# Substitutions in a minibinder against a bacterial nucleotidyltransferase

The target is a bacterial nucleotidyltransferase.

Target sequence: MQPDQRDAALLWDMVKYSRLIGQITQDVAYAHYLKDRKLQLAVERAVEVVGEAARHVSPAFKEAHPEIPWRGIIAQRNVLAHEYGEINQDRLWMVVTERIPKLLEFLDRLELPPKPTDAET

Starting minibinder sequence: SEARRRRRVEMAERARRVSRELREALRRRHPNFDWDEAEDALDSVDLSPADEDALERMLDLAYVYLEQAYRDGGIPFDEAEVERLFDEIERR

Backbone model:
């Protein structure tokens, strides 16, 4: 099923930030992550962006793709907002190492329209 | 109007029922998990307007703590089972 233009833009945001999470955490051990507050902040923000984009994807598209764990992705964003000041980094690391790679595998299989701003190198 | 007031009362009653059933289901499924932090988080959700956003935030919190309970118990997290549970509670 081909997404409409608004859903496609949101799905591209999910791809972009999921890839960023993978890039900034590549070959990073958990013990290092726990000591690197700058990396933690980058991950927190990127996961929030993925969840926010997922929240705005149309109900019709979500119903057509029940294999994507929409609630788990969206709920993590809402929990980050609730846990203001005391984010559970163990839970967030599980999202980074387990959920994001699976999500990205699925997003890479979608037939998305070309990104409007793909002229940059 | 009386219809708008009645609808607001019905939404508030639904939110309270869902909150109660949700907490009961969480403790029933994972009785050895320490639910005190989860209950504190759920208590922090303001249900005064009893709208869909407040209920959704409650379900999202419950989802995350339930996943933690599965992992602490050494049981693989079954997302589809949890979504079915939430659908059943929400629709009653």
């Amino acid at each position: 099923m081909q997404p409409d233009q608004r859903d496609a833009a949101l799905l591209w945001d999910m791809v972009k930030y999921s890839r960023l999470i993978g890039q900034i955490t590549q070959d990073v051990a958990y013990a290092h992550y726990l000591k690197d507050r700058k990396l933690q902040l980058a991950v927190e923000r990127a996961v929030e962006v993925v969840g926010e984009a997922a929240r705005h994807v149309s109900p019709a598209f979500k119903e057509a793709h029940p294999e994507i764990p929409w609630r788990g992705i969206i709920a993590q964003r809402n929990v980050l907002a609730h846990e203001y000041g005391e984010i559970n980094q163990d839970r967030l690391w599980m999202v980074v190492t387990e959920r994001i790679p699976k999500l990205l595998e699925f997003l890479d299989r979608l037939e998305l329209p070309p990104k409007p701003t793909d002229a940059e190198t | 109007s009386e219809a708008r007031r009645r609808r607001r009362v019905e939404m508030a009653e639904r939110a309270r029922r869902v909150s109660r059933e949700l907490r009961e289901a969480l403790r029933r499924r994972h009785p050895n998990f320490d639910w005190d932090e989860a209950e504190d988080a759920l208590d922090s959700v303001d249900l005064s307007p009893a709208d869909e956003d407040a209920l959704e935030r409650m379900l999202d919190l419950a989802y995350v703590y339930l996943e933690q309970a599965y992992r602490d118990g050494g049981i693989p997290f079954d997302e589809a089972e949890v979504e079915r549970l939430f659908d059943e509670i929400e629709r009653r």

All structures and changes in binding described here are computed predictions that have not been checked by experiment.

Trial 1. R71H and G73L both fall in helix 3 of the binder. The starting design cannot be placed on the target with confidence, so neither original residue has known contacts. The variant is predicted to bind better and becomes the running best. Binder H71 rests against target M94 and hydrogen-bonds to target E98, while binder L73 makes no consistent contact. Histidine plausibly suits this spot by offering a flat ring to the methionine and a donor to the carboxylate. Leucine also favors a helix more than glycine does, so either substitution could be responsible.

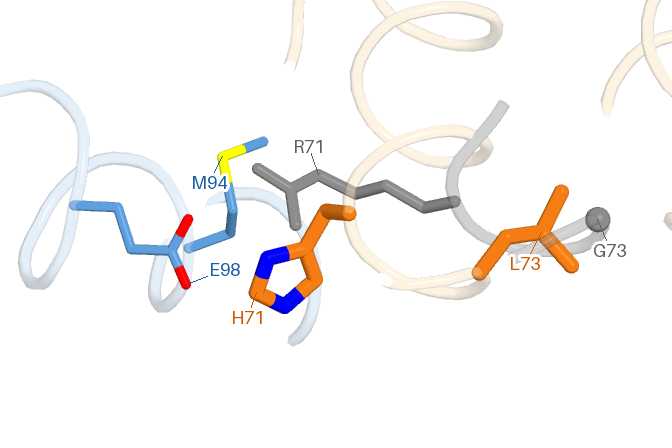
Binder R71H and G73L with target M94 and E98, with old side chains in gray, new ones in orange and target residues in blue. The close-ups each come from a single predicted structure, whose polar contacts are dashed; some don't hold up in repeat predictions, and the text doesn't count them.

Trial 2. The binder receives E67P in helix 3 and E90L in helix 4. Its E67 hydrogen-bonds to target Q76, lies against M94 and R99, and forms a salt bridge with R99. Its E90 forms a salt bridge with target R71. Computed binding goes down. P67 keeps only the M94 contact, L90 has no stable partner, and binder F86 loses touch with target R71. Removing acids that pair with arginines is a likely cost, and proline may also distort the helix, but these effects cannot be separated.

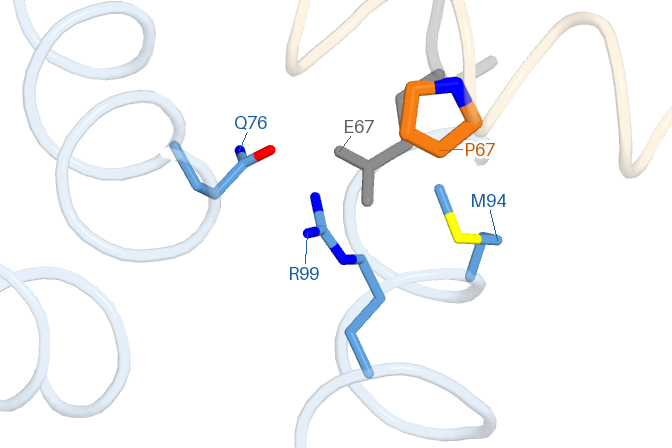
Binder E67P with target Q76, M94 and R99.

Trial 3. A15V changes a residue in binder helix 1 that makes no lasting contact with the target. The substitution is predicted to improve binding and joins the running best. V15 does not engage the target either, so the contacts do not explain the gain. The larger side chain may fill space within the binder's own fold.

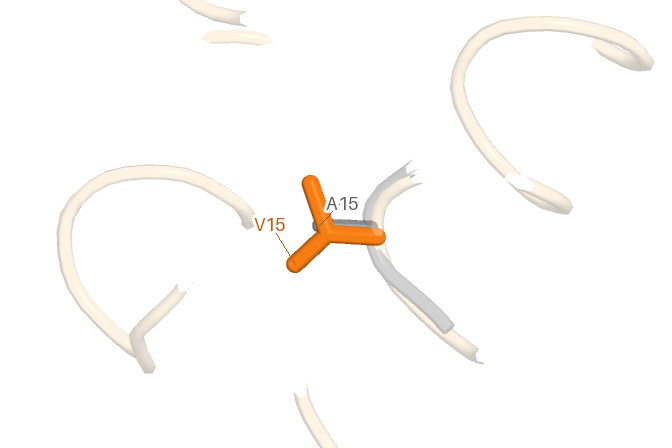
Binder A15V, with no target residue near enough to draw.

Trial 4. R8L, also in binder helix 1, replaces an arginine that has no regular partner on the target. The variant is far inferior by the score, and its position on the target becomes uncertain. No direct contact accounts for this. The arginine may support the binder's fold or charge balance in a way that leucine cannot.

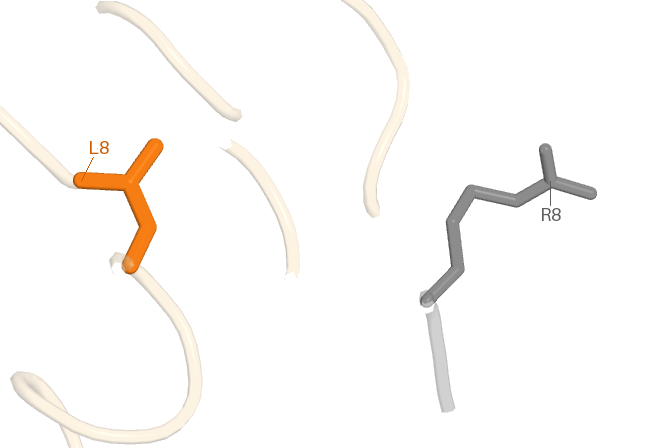
Binder R8L, overlaid on the earlier design's pose, with no target residue near enough to draw.

Trial 5. L61Y puts an aromatic ring in binder helix 3, where leucine sits against target V79. The variant is predicted to bind more weakly. Y61 still touches V79, but its extra bulk finds no new partner. A flexible aliphatic side chain may fit this small hydrophobic residue better than a rigid ring with a polar tip.

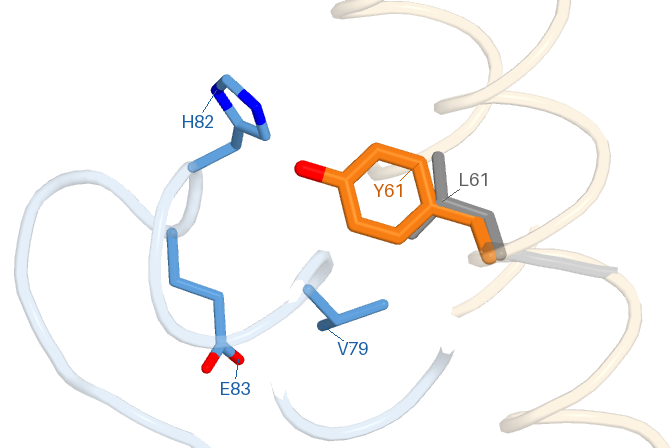
Binder L61Y with target V79, H82 and E83.

Trial 6. L61M and Y63H are made together in binder helix 3. L61 touches target V79, and Y63 lies across target R71, G72 and A75. The pair is predicted to impair binding, although both new residues keep those partners. Elsewhere, binder E79 gains contact with target P69 and a hydrogen bond to the backbone of G72. Binder Q68 loses contact with target R91, and binder E90 loses its salt bridge with target R71. Histidine may cover its patch less well than tyrosine, or methionine may fit less snugly than leucine.

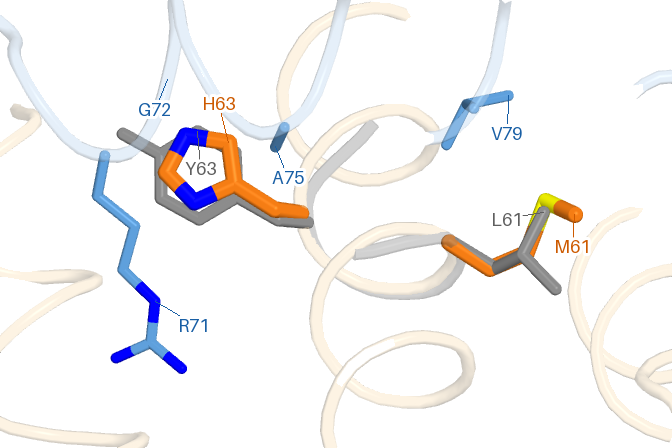
Binder Y63H and L61M with target R71, G72, A75 and V79.

Trial 7. L61Y is combined with E67Q. Binder L61 contacts target V79, while binder E67 meets target Q76, M94 and R99. The result is inferior by the score. Y61 stays against V79, and binder E79 picks up contact with target P69. Q67 keeps the hydrogen bond to Q76 and the packing against M94 and R99, but a neutral amide cannot form the salt bridge. That loss may matter, though L61Y alone already lowers computed binding.

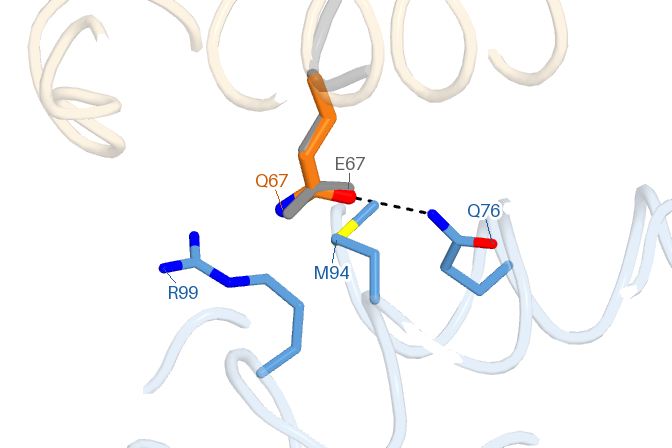
Binder E67Q with target Q76, M94 and R99.

Trial 8. The binder substitutions are V64S in helix 3 and E83Q in helix 4. V64 nestles among target A75, Q76, V79 and R91, and binder E83 lies against target R71 and forms a salt bridge with it. Computed binding goes down sharply, and no reliable bound arrangement emerges. Serine probably leaves the central hydrophobic site underfilled, while glutamine removes a charge facing the arginine. Either or both could cause the drop.

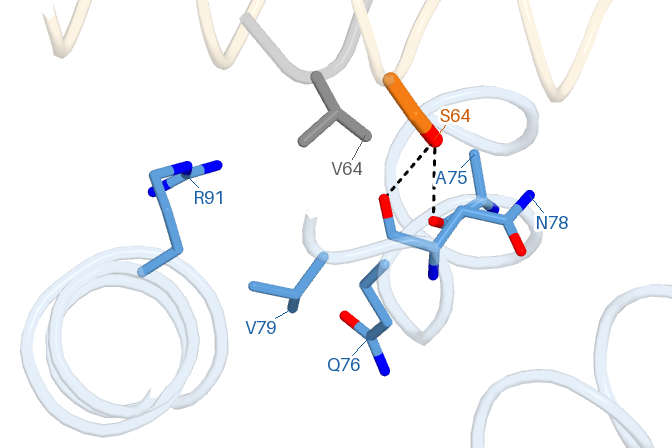
Binder V64S with target A75, Q76, N78, V79 and R91.

Trial 9. D36S changes binder helix 2 at a position with no persistent target contact. It comes with E79F in helix 4, where the glutamate only grazes target P69. The variant is predicted to bind more tightly, and both substitutions enter the running best. Binder F79 now packs against P69, S36 remains without a partner, and binder Y63 loses contact with target A75. Aromatic rings pair well with proline, which makes F79 the more obvious explanation, but a contribution from S36 cannot be excluded.

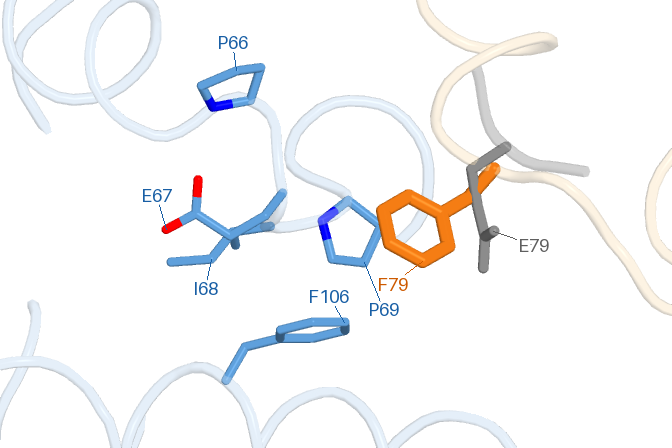
Binder E79F with target P66, E67, I68, P69 and F106.

Trial 10. D60K reverses a charge in binder helix 3, where the aspartate touches target A75 and N78 and hydrogen-bonds to N78. The variant is predicted to bind much worse and can no longer be positioned confidently. Lysine is longer and cannot accept a hydrogen bond through its side chain, so it probably fails to replace a close polar fit. Its positive charge may also be unwelcome on this arginine-rich face of the target.

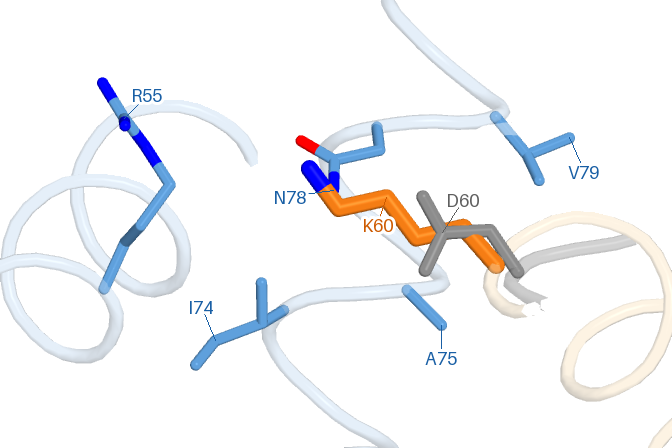
Binder D60K, overlaid on the earlier design's pose, with target R55, I74, A75, N78 and V79.

Trial 11. E56L and V64Q both alter binder helix 3. E56 just brushes target N78, whereas V64 is surrounded by target A75, Q76, V79 and R91. The pair is predicted to impair binding severely, leaving no dependable model of the complex. Both smaller and larger polar replacements for V64 have now accompanied a large drop, which suggests that the site needs a compact hydrophobic group. Each came with a second substitution, however, so this remains an inference.

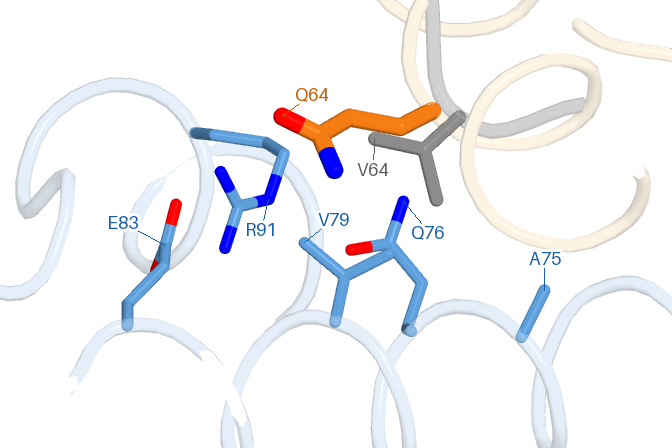
Binder V64Q, overlaid on the earlier design's pose, with target A75, Q76, V79, E83 and R91.

Trial 12. V18A in binder helix 1 accompanies L61Y. V18 has no steady partner on the target, and L61 rests on target V79. Computed binding falls a long way. Y61 retains the V79 contact and A18 makes none, so the contacts do not explain the size of the loss. It exceeds that of L61Y alone on an earlier running best, hinting that trimming V18 weakens the binder's internal packing.

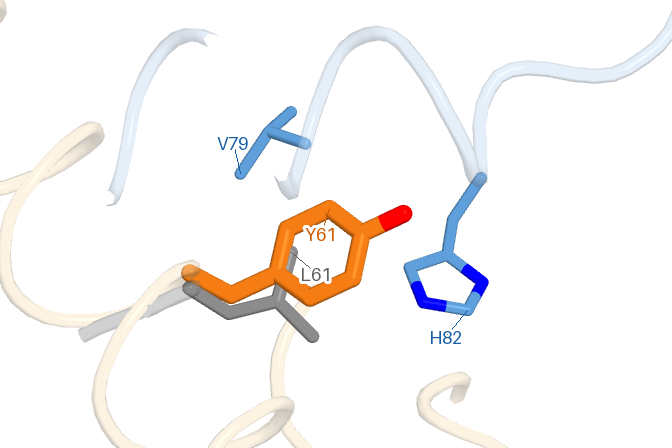
Binder L61Y with target V79 and H82.

Trial 13. V9A, another helix 1 substitution, is paired with L61Y. Binder V9 does not engage the target, while L61 meets target V79. This variant is predicted to bind worse. A9 gains no partner and Y61 again touches V79. The outcome resembles that of L61Y alone, so the tyrosine may be enough to explain it.

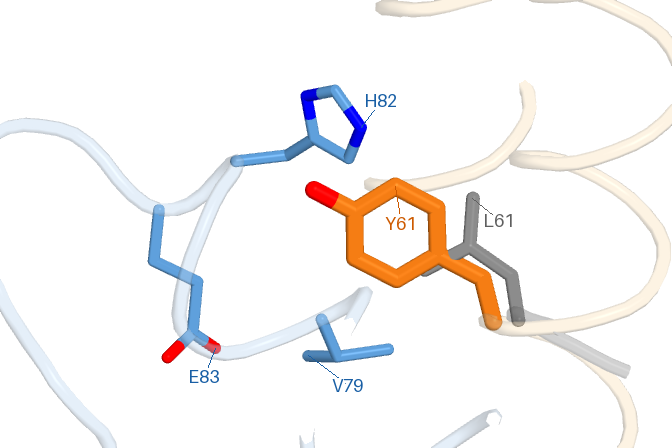
Binder L61Y with target V79, H82 and E83.

Trial 14. The binder takes D40R in helix 2 and R57L in helix 3. D40 has no consistent target contact, while R57 lies against target H82 and hydrogen-bonds to it. Computed binding is about the same, and the running best stands. L57 keeps the packing without the hydrogen bond, and R40 finds no partner. Binder F79 gains contact with target I68, while binder D60 loses packing against target N78 and binder Y63 against target R71. The hydrogen bond to H82 may be dispensable, or gains and losses may cancel.

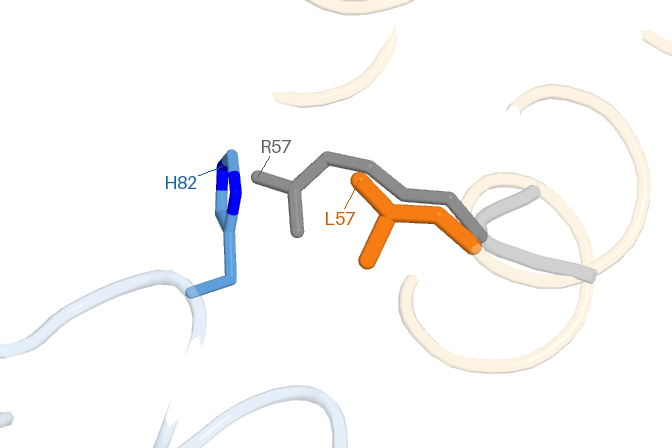
Binder R57L with target H82.

Trial 15. H71Q in binder helix 3 is joined by D87E in helix 4. H71 touches target M94 and hydrogen-bonds to target E98, and D87 forms a salt bridge with target R71. The variant is predicted to bind far more weakly. Q71 keeps the M94 contact but loses the hydrogen bond, and E87 has no stable partner. Although both substitutions look conservative, these polar contacts seem to depend on side-chain length and shape. Which loss matters more is unresolved.

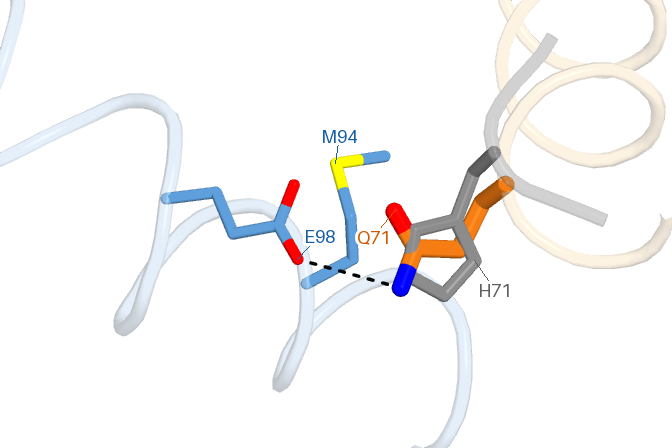
Binder H71Q with target M94 and E98.

Trial 16. F79Y adds a hydroxyl to the binder ring that sits against target P69. Predicted binding is essentially unchanged, and phenylalanine stays. Y79 makes the same contact, suggesting that the ring provides the useful surface and the hydroxyl is simply tolerated.

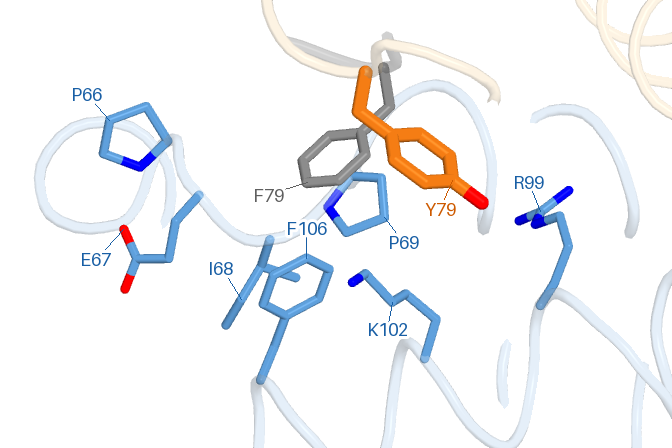
Binder F79Y with target P66, E67, I68, P69, R99, K102 and F106.

The best design overall comes from trial 9 and carries A15V, D36S, R71H, G73L and E79F. It is predicted to bind far better than the start, and its interface is modelled with confidence.

Final minibinder sequence: SEARRRRRVEMAERVRRVSRELREALRRRHPNFDWSEAEDALDSVDLSPADEDALERMLDLAYVYLEQAYHDLGIPFDFAEVERLFDEIERR

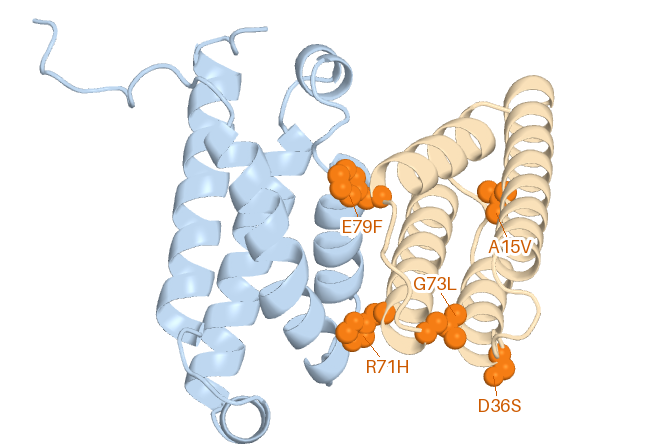
The whole final complex, with the target in pale blue, the binder in pale orange and side chains that differ from the start as orange spheres.

The predictions favor an interface carried by binder helices 3 and 4. On helix 3, they favor a compact hydrophobic V64 against target A75, Q76, V79 and R91, with leucine at binder position 61 beside target V79 and tyrosine at 63 over target R71 and G72. Polar residues surround these: binder D60 pairs with target N78, binder E67 with target Q76 and R99, and binder H71 with target E98 beside M94. Binder position 57, facing target H82, appears to accept arginine or leucine.

On helix 4, the predictions favor phenylalanine or tyrosine at binder position 79 against target P69. Target R71 is met by the ring of binder F86 and by salt bridges from binder D87 and E90, while binder E83 hydrogen-bonds to the backbone of target R71 and G72.

The clearest substitutions to avoid in the binder are lysine at 60, tyrosine at 61 and leucine at 8. Evidence from paired substitutions also argues against polar residues at 64, removing the acids at 67, 83 and 90, and changing the shapes of H71 and D87. Helix 1 affects predicted binding without steadily touching the target, and the predictions favor keeping R8, V15 and probably V18.